Scientist: The target is a bacterial NIPSNAP domain-containing protein: MITVVRTFDVQHGKLQEAIAWATKMAAYQKETGSPSQPSVVRNINGAIDQLYYVVNWESLAIWEEWIKKGRQDPQLQQLLAERDTVFVAETVNLYETVG

The starting antibody Fv, numbered sequentially along each chain, is: VH: EVQLVESGGVLVKPGGSLKLSCAASGFKFDLFNMSWVRQTPEKRLEWVATISSDGGRTYYTDDVKGRFTVSRDNARNNLFLQMSHLRSEDTGIYYCSRTSFSQGFSFWGRGTTLTVSS VL: DIQMTQSPTSLSVSVGETVTITCRISENIDDYLAWYQQKEGKSPQLLVYAADFLGDGVPSRFSGSGSGTQYSLKINSLQSEDFGNYYCQHYVSIPWTFGGGTKVEIK

The predicted pose of the binder on its target:
């Protein structure tokens, strides 16, 4: 199992817009048959202007196939373009389940 | 027409300080993240620093942390890079870039040349 | 840091030839990959973003492809104005890094 964690640094004063975007993104993944439910969480201690988007995938290959399909979907591309006014930076980490 | 014009690059001795400027026009500057990218004499490109559209977040490549400070003046459409403790390895052409989360370094200025030499 | 290896480091080609430049990356970059062109004496310019989208005003003889850890830039029927340096760059995670560059020069 691969867990993909996207950590977003949110533009100052844009946290509500960031949560709204992540909610739309999670709904898109649910509607398009993502194999697992996304989790949208924010940091409430420490870096409070960070938003985490967490998805579990059965394998790296399944994640890569979902990305390929999404590249051909204008709805996803429009959602991804909305990030430019809400976020400053993203860090993507891939974790393998070991226990 | 988007324009980015860097200035302030000169010859500086090691250990010196210098402030680079970038004047922006032709777009709504306060809606975009901005970056500094440098090109070494060997023609390699290196990301240096990024600042969020409102100036609230800054990011630096590791070897400039503690020495360089990126800042912006949104009222005057200016981006700055304050540099201190300059080293010969900092020599290069410094580009100002409009930075897009979706497109990377979407637009580049003309560059200003910094030489750090005895 | 994400390592980016461009190949070849240089090419000698004639006008009208087709050129392919490859970028291999140490990690999956989620197609957050750009290609830049730098002509002699000029600043870099965006050619391709998100692996295969052309930047504004970029001629259709340029195309990007690839996924995961390997991407390519193709120049079909190279023109005289296409000589210069080409760089790949990822923007998936800070720090953002560039490939070492590919010099495309006249044969």

Colleague: All structures and binding effects here are computed predictions rather than measurements.

Scientist: The first trial is H:S102P, in CDR-H3. Is its predicted effect on affinity enhancing, neutral or detrimental?

Colleague: Detrimental. H:Ser102 hydrogen-bonds to target Asp84 through both backbone and side chain. Proline has neither an amide hydrogen nor a hydroxyl, which may explain why the variant has no reliable pose.

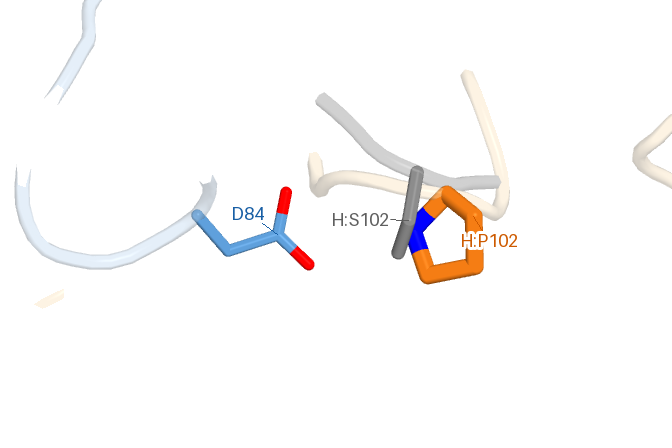
H:S102P overlaid on the earlier pose near Asp84, with the old side chain gray, the new one orange and target residues blue. Here and below, any dashes link polar atoms that lie close in one sampled model; some don't hold up in repeat predictions, and the text doesn't count them.

Scientist: Does predicted binding survive H:N33G, in CDR-H1, intact?

Colleague: No, it weakens. H:Asn33 hydrogen-bonds to target Gln11 and the backbone of Val88, and rests against Val88. Glycine has no side chain for these jobs, and the binding geometry becomes uncertain.

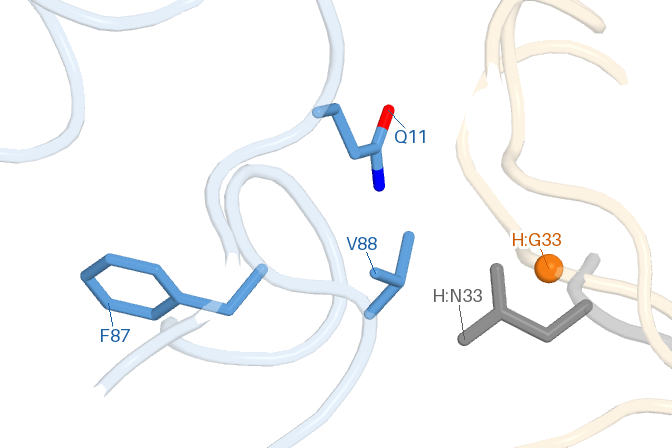
H:N33G beside target Gln11, Phe87 and Val88.

Scientist: Is H:F101Y, in CDR-H3, tolerated without loss of predicted affinity?

Colleague: No, affinity is lost. H:Phe101 nestles among target Phe8, Arg83, Asp84 and Phe87 through Glu90. Tyrosine cannot be placed with confidence; perhaps this partly hydrophobic pocket has no room for its hydroxyl.

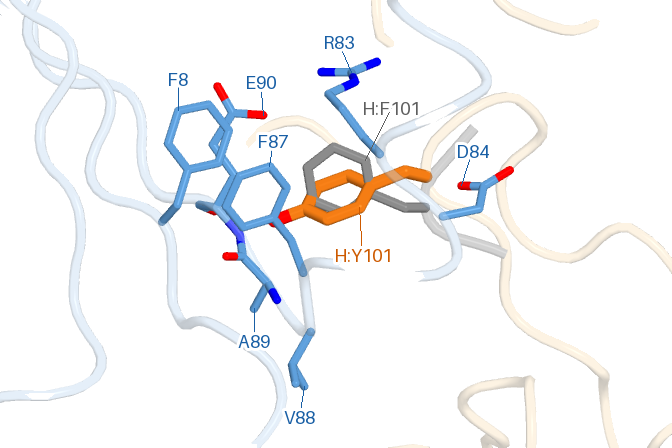
H:F101Y among target Phe8, Arg83, Asp84 and Phe87 through Glu90.

Scientist: How do the predictions classify H:S53E, in CDR-H2?

Colleague: Detrimental. H:Ser53 hydrogen-bonds to target Gln11. Glutamate yields no dependable pose, possibly because it brings a charge to a spot with no positive partner.

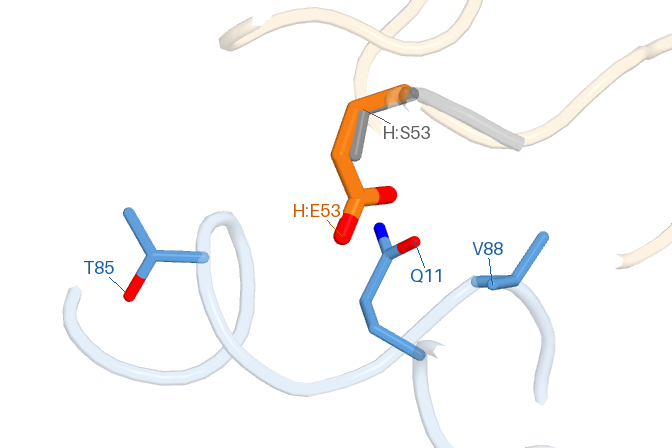
H:S53E overlaid on the earlier pose near target Gln11, Thr85 and Val88.

Scientist: Does modelled binding hold up under H:R57S, in the same loop?

Colleague: No, it weakens. H:Arg57 forms a salt bridge with target Asp9, hydrogen-bonds to the backbones of Val10 and Asp49, and lies against Val88. The serine variant's pose is unclear, but it probably lacks the reach and charge for this acidic patch.

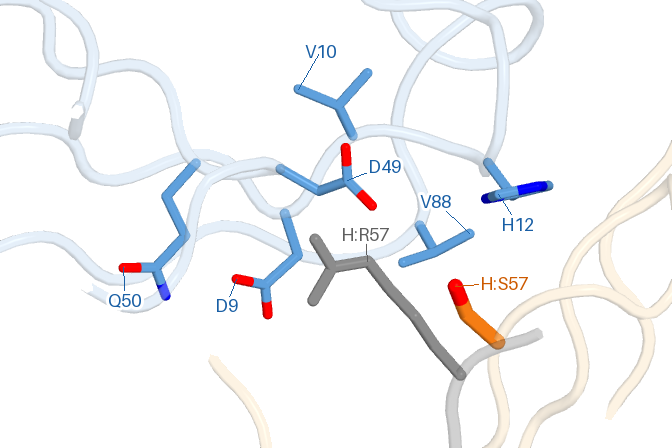
H:R57S near target Asp9, Val10, Asp49 and Val88.

Scientist: Is L:D31E, in CDR-L1, expected to be tolerated?

Colleague: Yes, with affinity essentially unchanged. Glutamate keeps the aspartate's salt bridge to target Arg71 and also reaches Ile67 on that helix. The extra touch brings no clear benefit, so the starting design remains the incumbent.

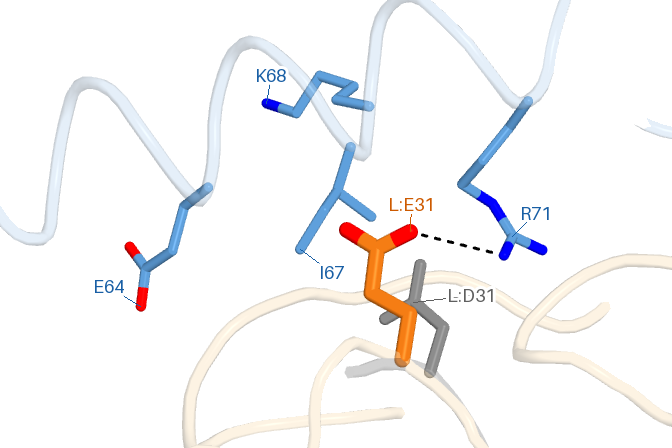
L:D31E near target Ile67 and Arg71.

Scientist: What is the computed effect of H:D54E, in CDR-H2?

Colleague: Detrimental. H:Asp54 only grazes target Gln11 and His12, yet the longer glutamate leaves the complex without a convincing pose. Such faint contacts don't explain the loss.

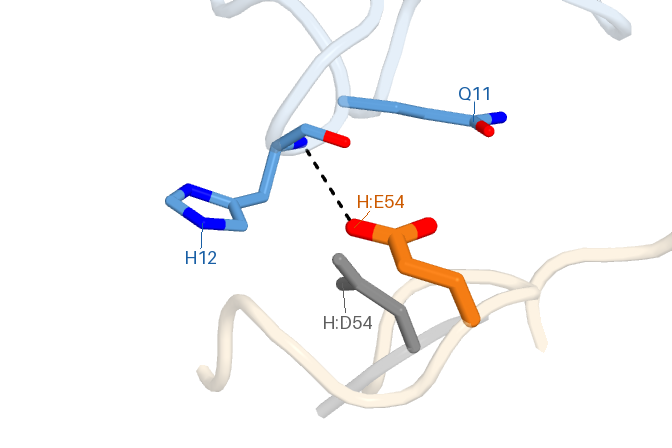
H:D54E beside target Gln11 and His12.

Scientist: Does predicted binding survive H:N33F?

Colleague: No, it weakens, and the pose is again uncertain. A phenyl ring cannot reproduce asparagine's hydrogen bonds to target Gln11 and the Val88 backbone. With glycine also worse, this position seems to need a compact polar side chain.

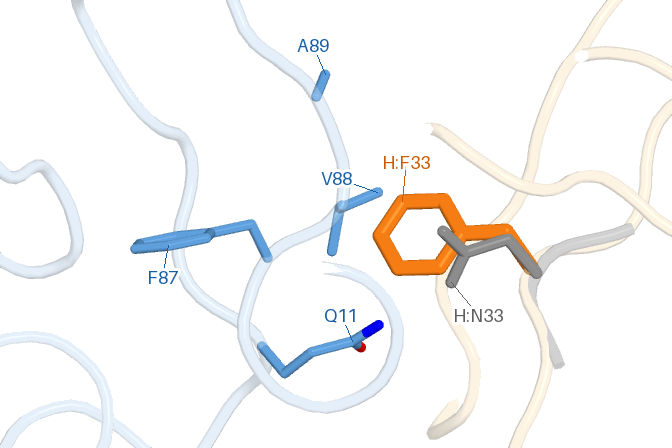
H:N33F overlaid on the earlier pose near target Gln11 and Phe87 through Ala89.

Scientist: Is H:D54S tolerated in the predictions?

Colleague: Yes, with about the same affinity. Serine skims target Gln11 and His12 as aspartate does, so length may matter more than charge here. Elsewhere, L:Tyr32 gains contact with target Arg83, while L:Ala50 loses its backbone hydrogen bond to Arg71. The incumbent stays.

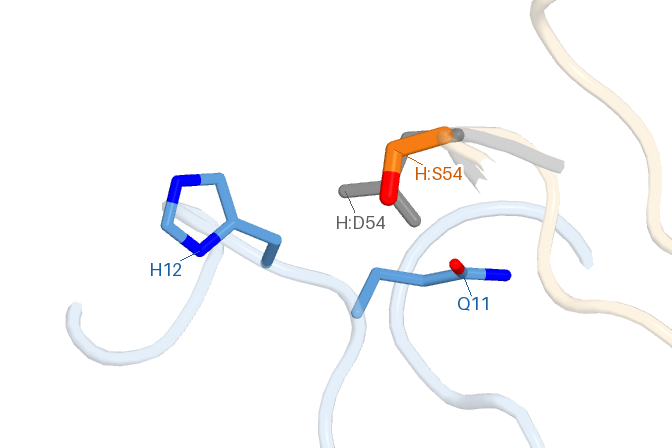
H:D54S beside target Gln11 and His12.

Scientist: How would you classify the modelled effect of L:F53E, in CDR-L2?

Colleague: Detrimental. L:Phe53 lightly brushes target Arg71 and Gln77, and glutamate gives no trustworthy pose. The contacts leave this unexplained, but an acid near an arginine is evidently no automatic gain.

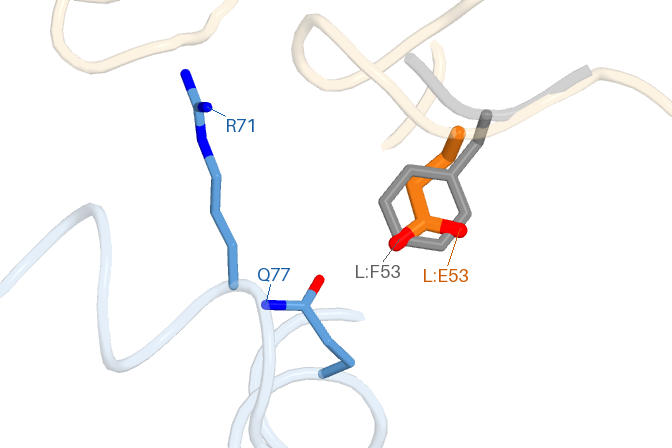
L:F53E near target Arg71 and Gln77.

Scientist: Does computed binding survive H:S53L?

Colleague: Yes, and it improves. Where serine offers only a hydrogen bond to target Gln11, leucine bonds to it through the backbone and packs against both Gln11 and Thr85. L:Tyr32 also settles against target Glu90. The added nonpolar contact plausibly helps, and this becomes the incumbent.

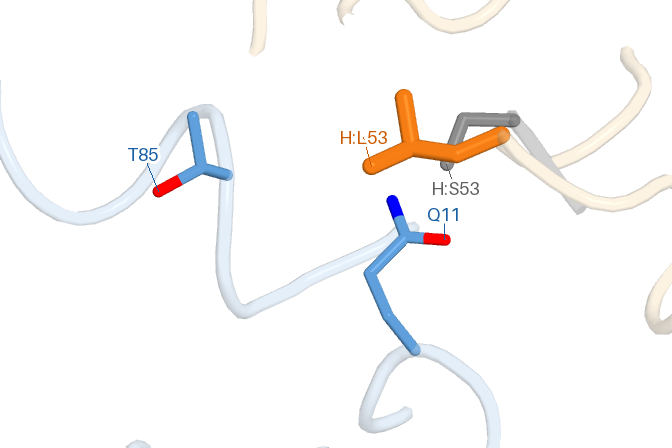
H:S53L beside target Gln11 and Thr85.

Scientist: On that incumbent, is H:S102I tolerated without loss of predicted affinity?

Colleague: No, the loss is large, with no reliable pose. Isoleucine keeps the backbone amide but puts branched hydrocarbon where serine's hydroxyl meets target Asp84. Together with proline, it suggests a need for something small and polar.

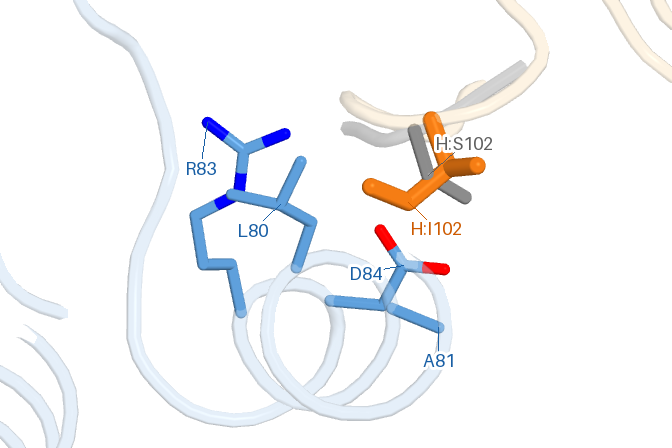
H:S102I overlaid on the earlier pose near target Leu80, Ala81, Arg83 and Asp84.

Scientist: Is H:L53F predicted to be enhancing, neutral or detrimental?

Colleague: Strongly detrimental. Leucine fits against target Gln11 and Thr85, whereas the phenylalanine variant cannot be positioned confidently. The rigid ring may be too bulky for that space.

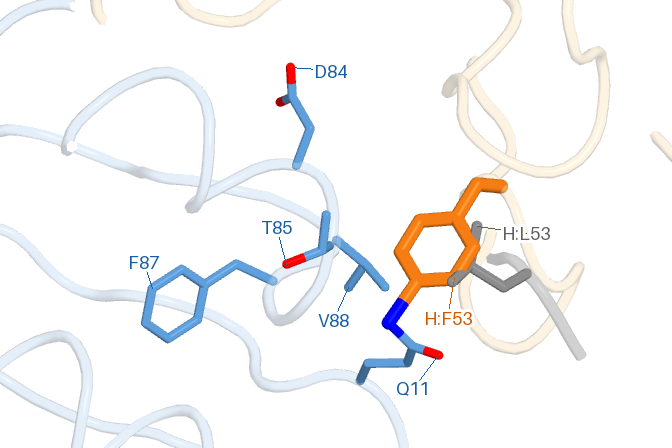
H:L53F near target Gln11, Asp84, Thr85 and Val88.

Scientist: Does modelled binding survive H:F101L?

Colleague: Yes, and it improves greatly. Leucine keeps the backbone hydrogen bond to target Asp84 but packs on a smaller patch: Arg83, Phe87 and Ala89. H:Ser102 gains a hydrogen bond to the target's Leu80 backbone, while H:Asn33 and H:Arg57 lose theirs to the Val88 and Asp49 backbones. Contacts alone don't explain the gain; perhaps a smaller side chain lets the loop seat better, which would also fit the tyrosine result. This is the new incumbent.

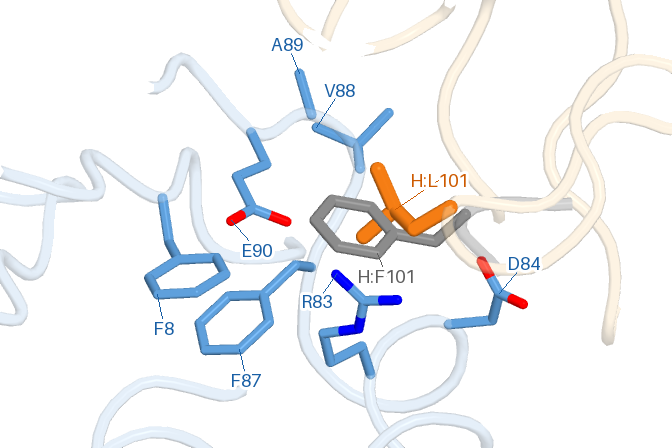
H:F101L among target Phe8, Arg83, Asp84 and Phe87 through Glu90.

Scientist: Is L:Y32K, in CDR-L1, expected to be tolerated?

Colleague: Yes, with little change in affinity. Tyrosine hydrogen-bonds to target Arg83 and Glu90. Lysine forms a salt bridge with Glu90 but sits near the positive Arg6 and Arg83, and L:Asp30 ends up near the negative Glu90. Attraction and repulsion probably cancel, and the incumbent keeps tyrosine.

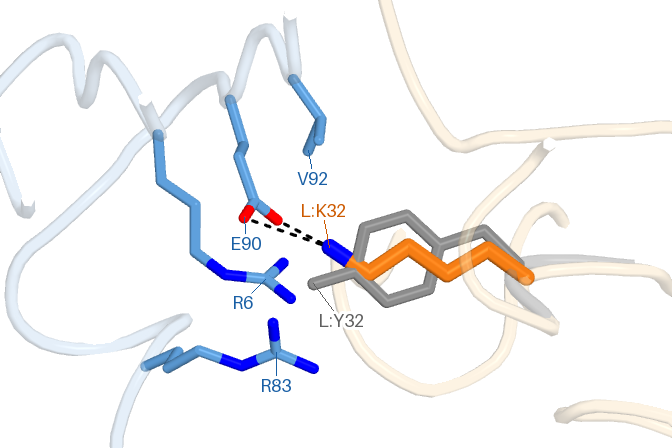
L:Y32K near target Arg6, Arg83 and Glu90.

Scientist: How do the predictions classify L:D31Y?

Colleague: Enhancing, and it is carried forward. Tyrosine gives up the salt bridge to target Arg71 and lies against Ile67 and Arg71. Glutamate reaches both without benefit, so the ring's broad surface may be what counts. H:Leu101 also gains contact with target Val88 and Glu90, and L:Val92 takes over from L:Ser93 in hydrogen-bonding to the target's Val92 backbone.

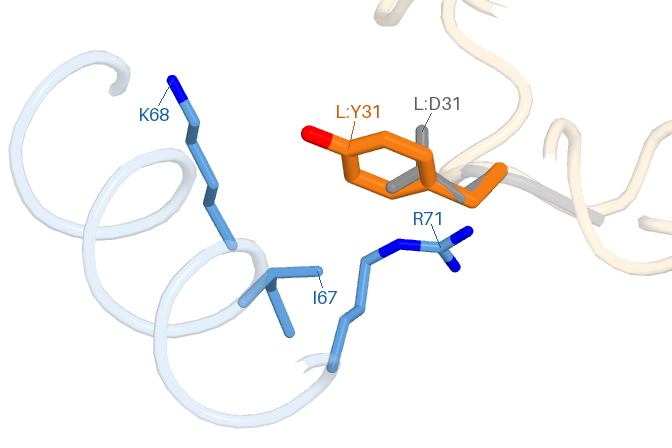
L:D31Y near target Ile67, Lys68 and Arg71.

Scientist: Which design is best overall?

Colleague: The one combining H:S53L, H:F101L and L:D31Y, predicted to bind far better than the start, with a confidently modelled interface: VH: EVQLVESGGVLVKPGGSLKLSCAASGFKFDLFNMSWVRQTPEKRLEWVATISLDGGRTYYTDDVKGRFTVSRDNARNNLFLQMSHLRSEDTGIYYCSRTSLSQGFSFWGRGTTLTVSS VL: DIQMTQSPTSLSVSVGETVTITCRISENIDYYLAWYQQKEGKSPQLLVYAADFLGDGVPSRFSGSGSGTQYSLKINSLQSEDFGNYYCQHYVSIPWTFGGGTKVEIK

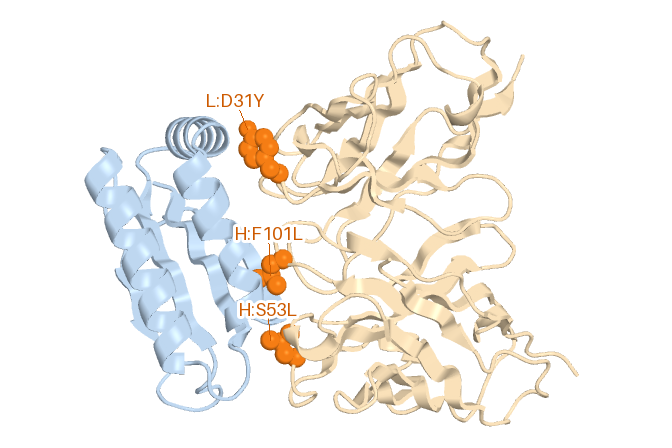
The final complex, with the target pale blue, the binder pale orange and side chains that differ from the start as orange spheres.

Scientist: What does this target want from a binder?

Colleague: The predictions favor moderately sized aliphatic side chains at two sites: H:Leu101 against target Arg83 and Val88 through Glu90, and H:Leu53 against Gln11. They also favor an aromatic L:Tyr31 over target Ile67 and Arg71.

Around these, they favor compact hydrogen-bonding residues: H:Asn33 by target Gln11, and H:Ser102 by the helix bearing Leu80 through Asp84. H:Arg57 is preferred to serine, although its final contact is packing on target Val88. Salt bridges from L:Asp30 to target Arg6 and L:Asp52 to Arg71 remain, untested by substitution. There is some latitude at H:54 for serine and at L:32 for lysine.

They disfavor aromatic rings at H:33, H:53 and H:101, glycine at H:33, proline or isoleucine at H:102, and glutamate at H:53, H:54 or L:53.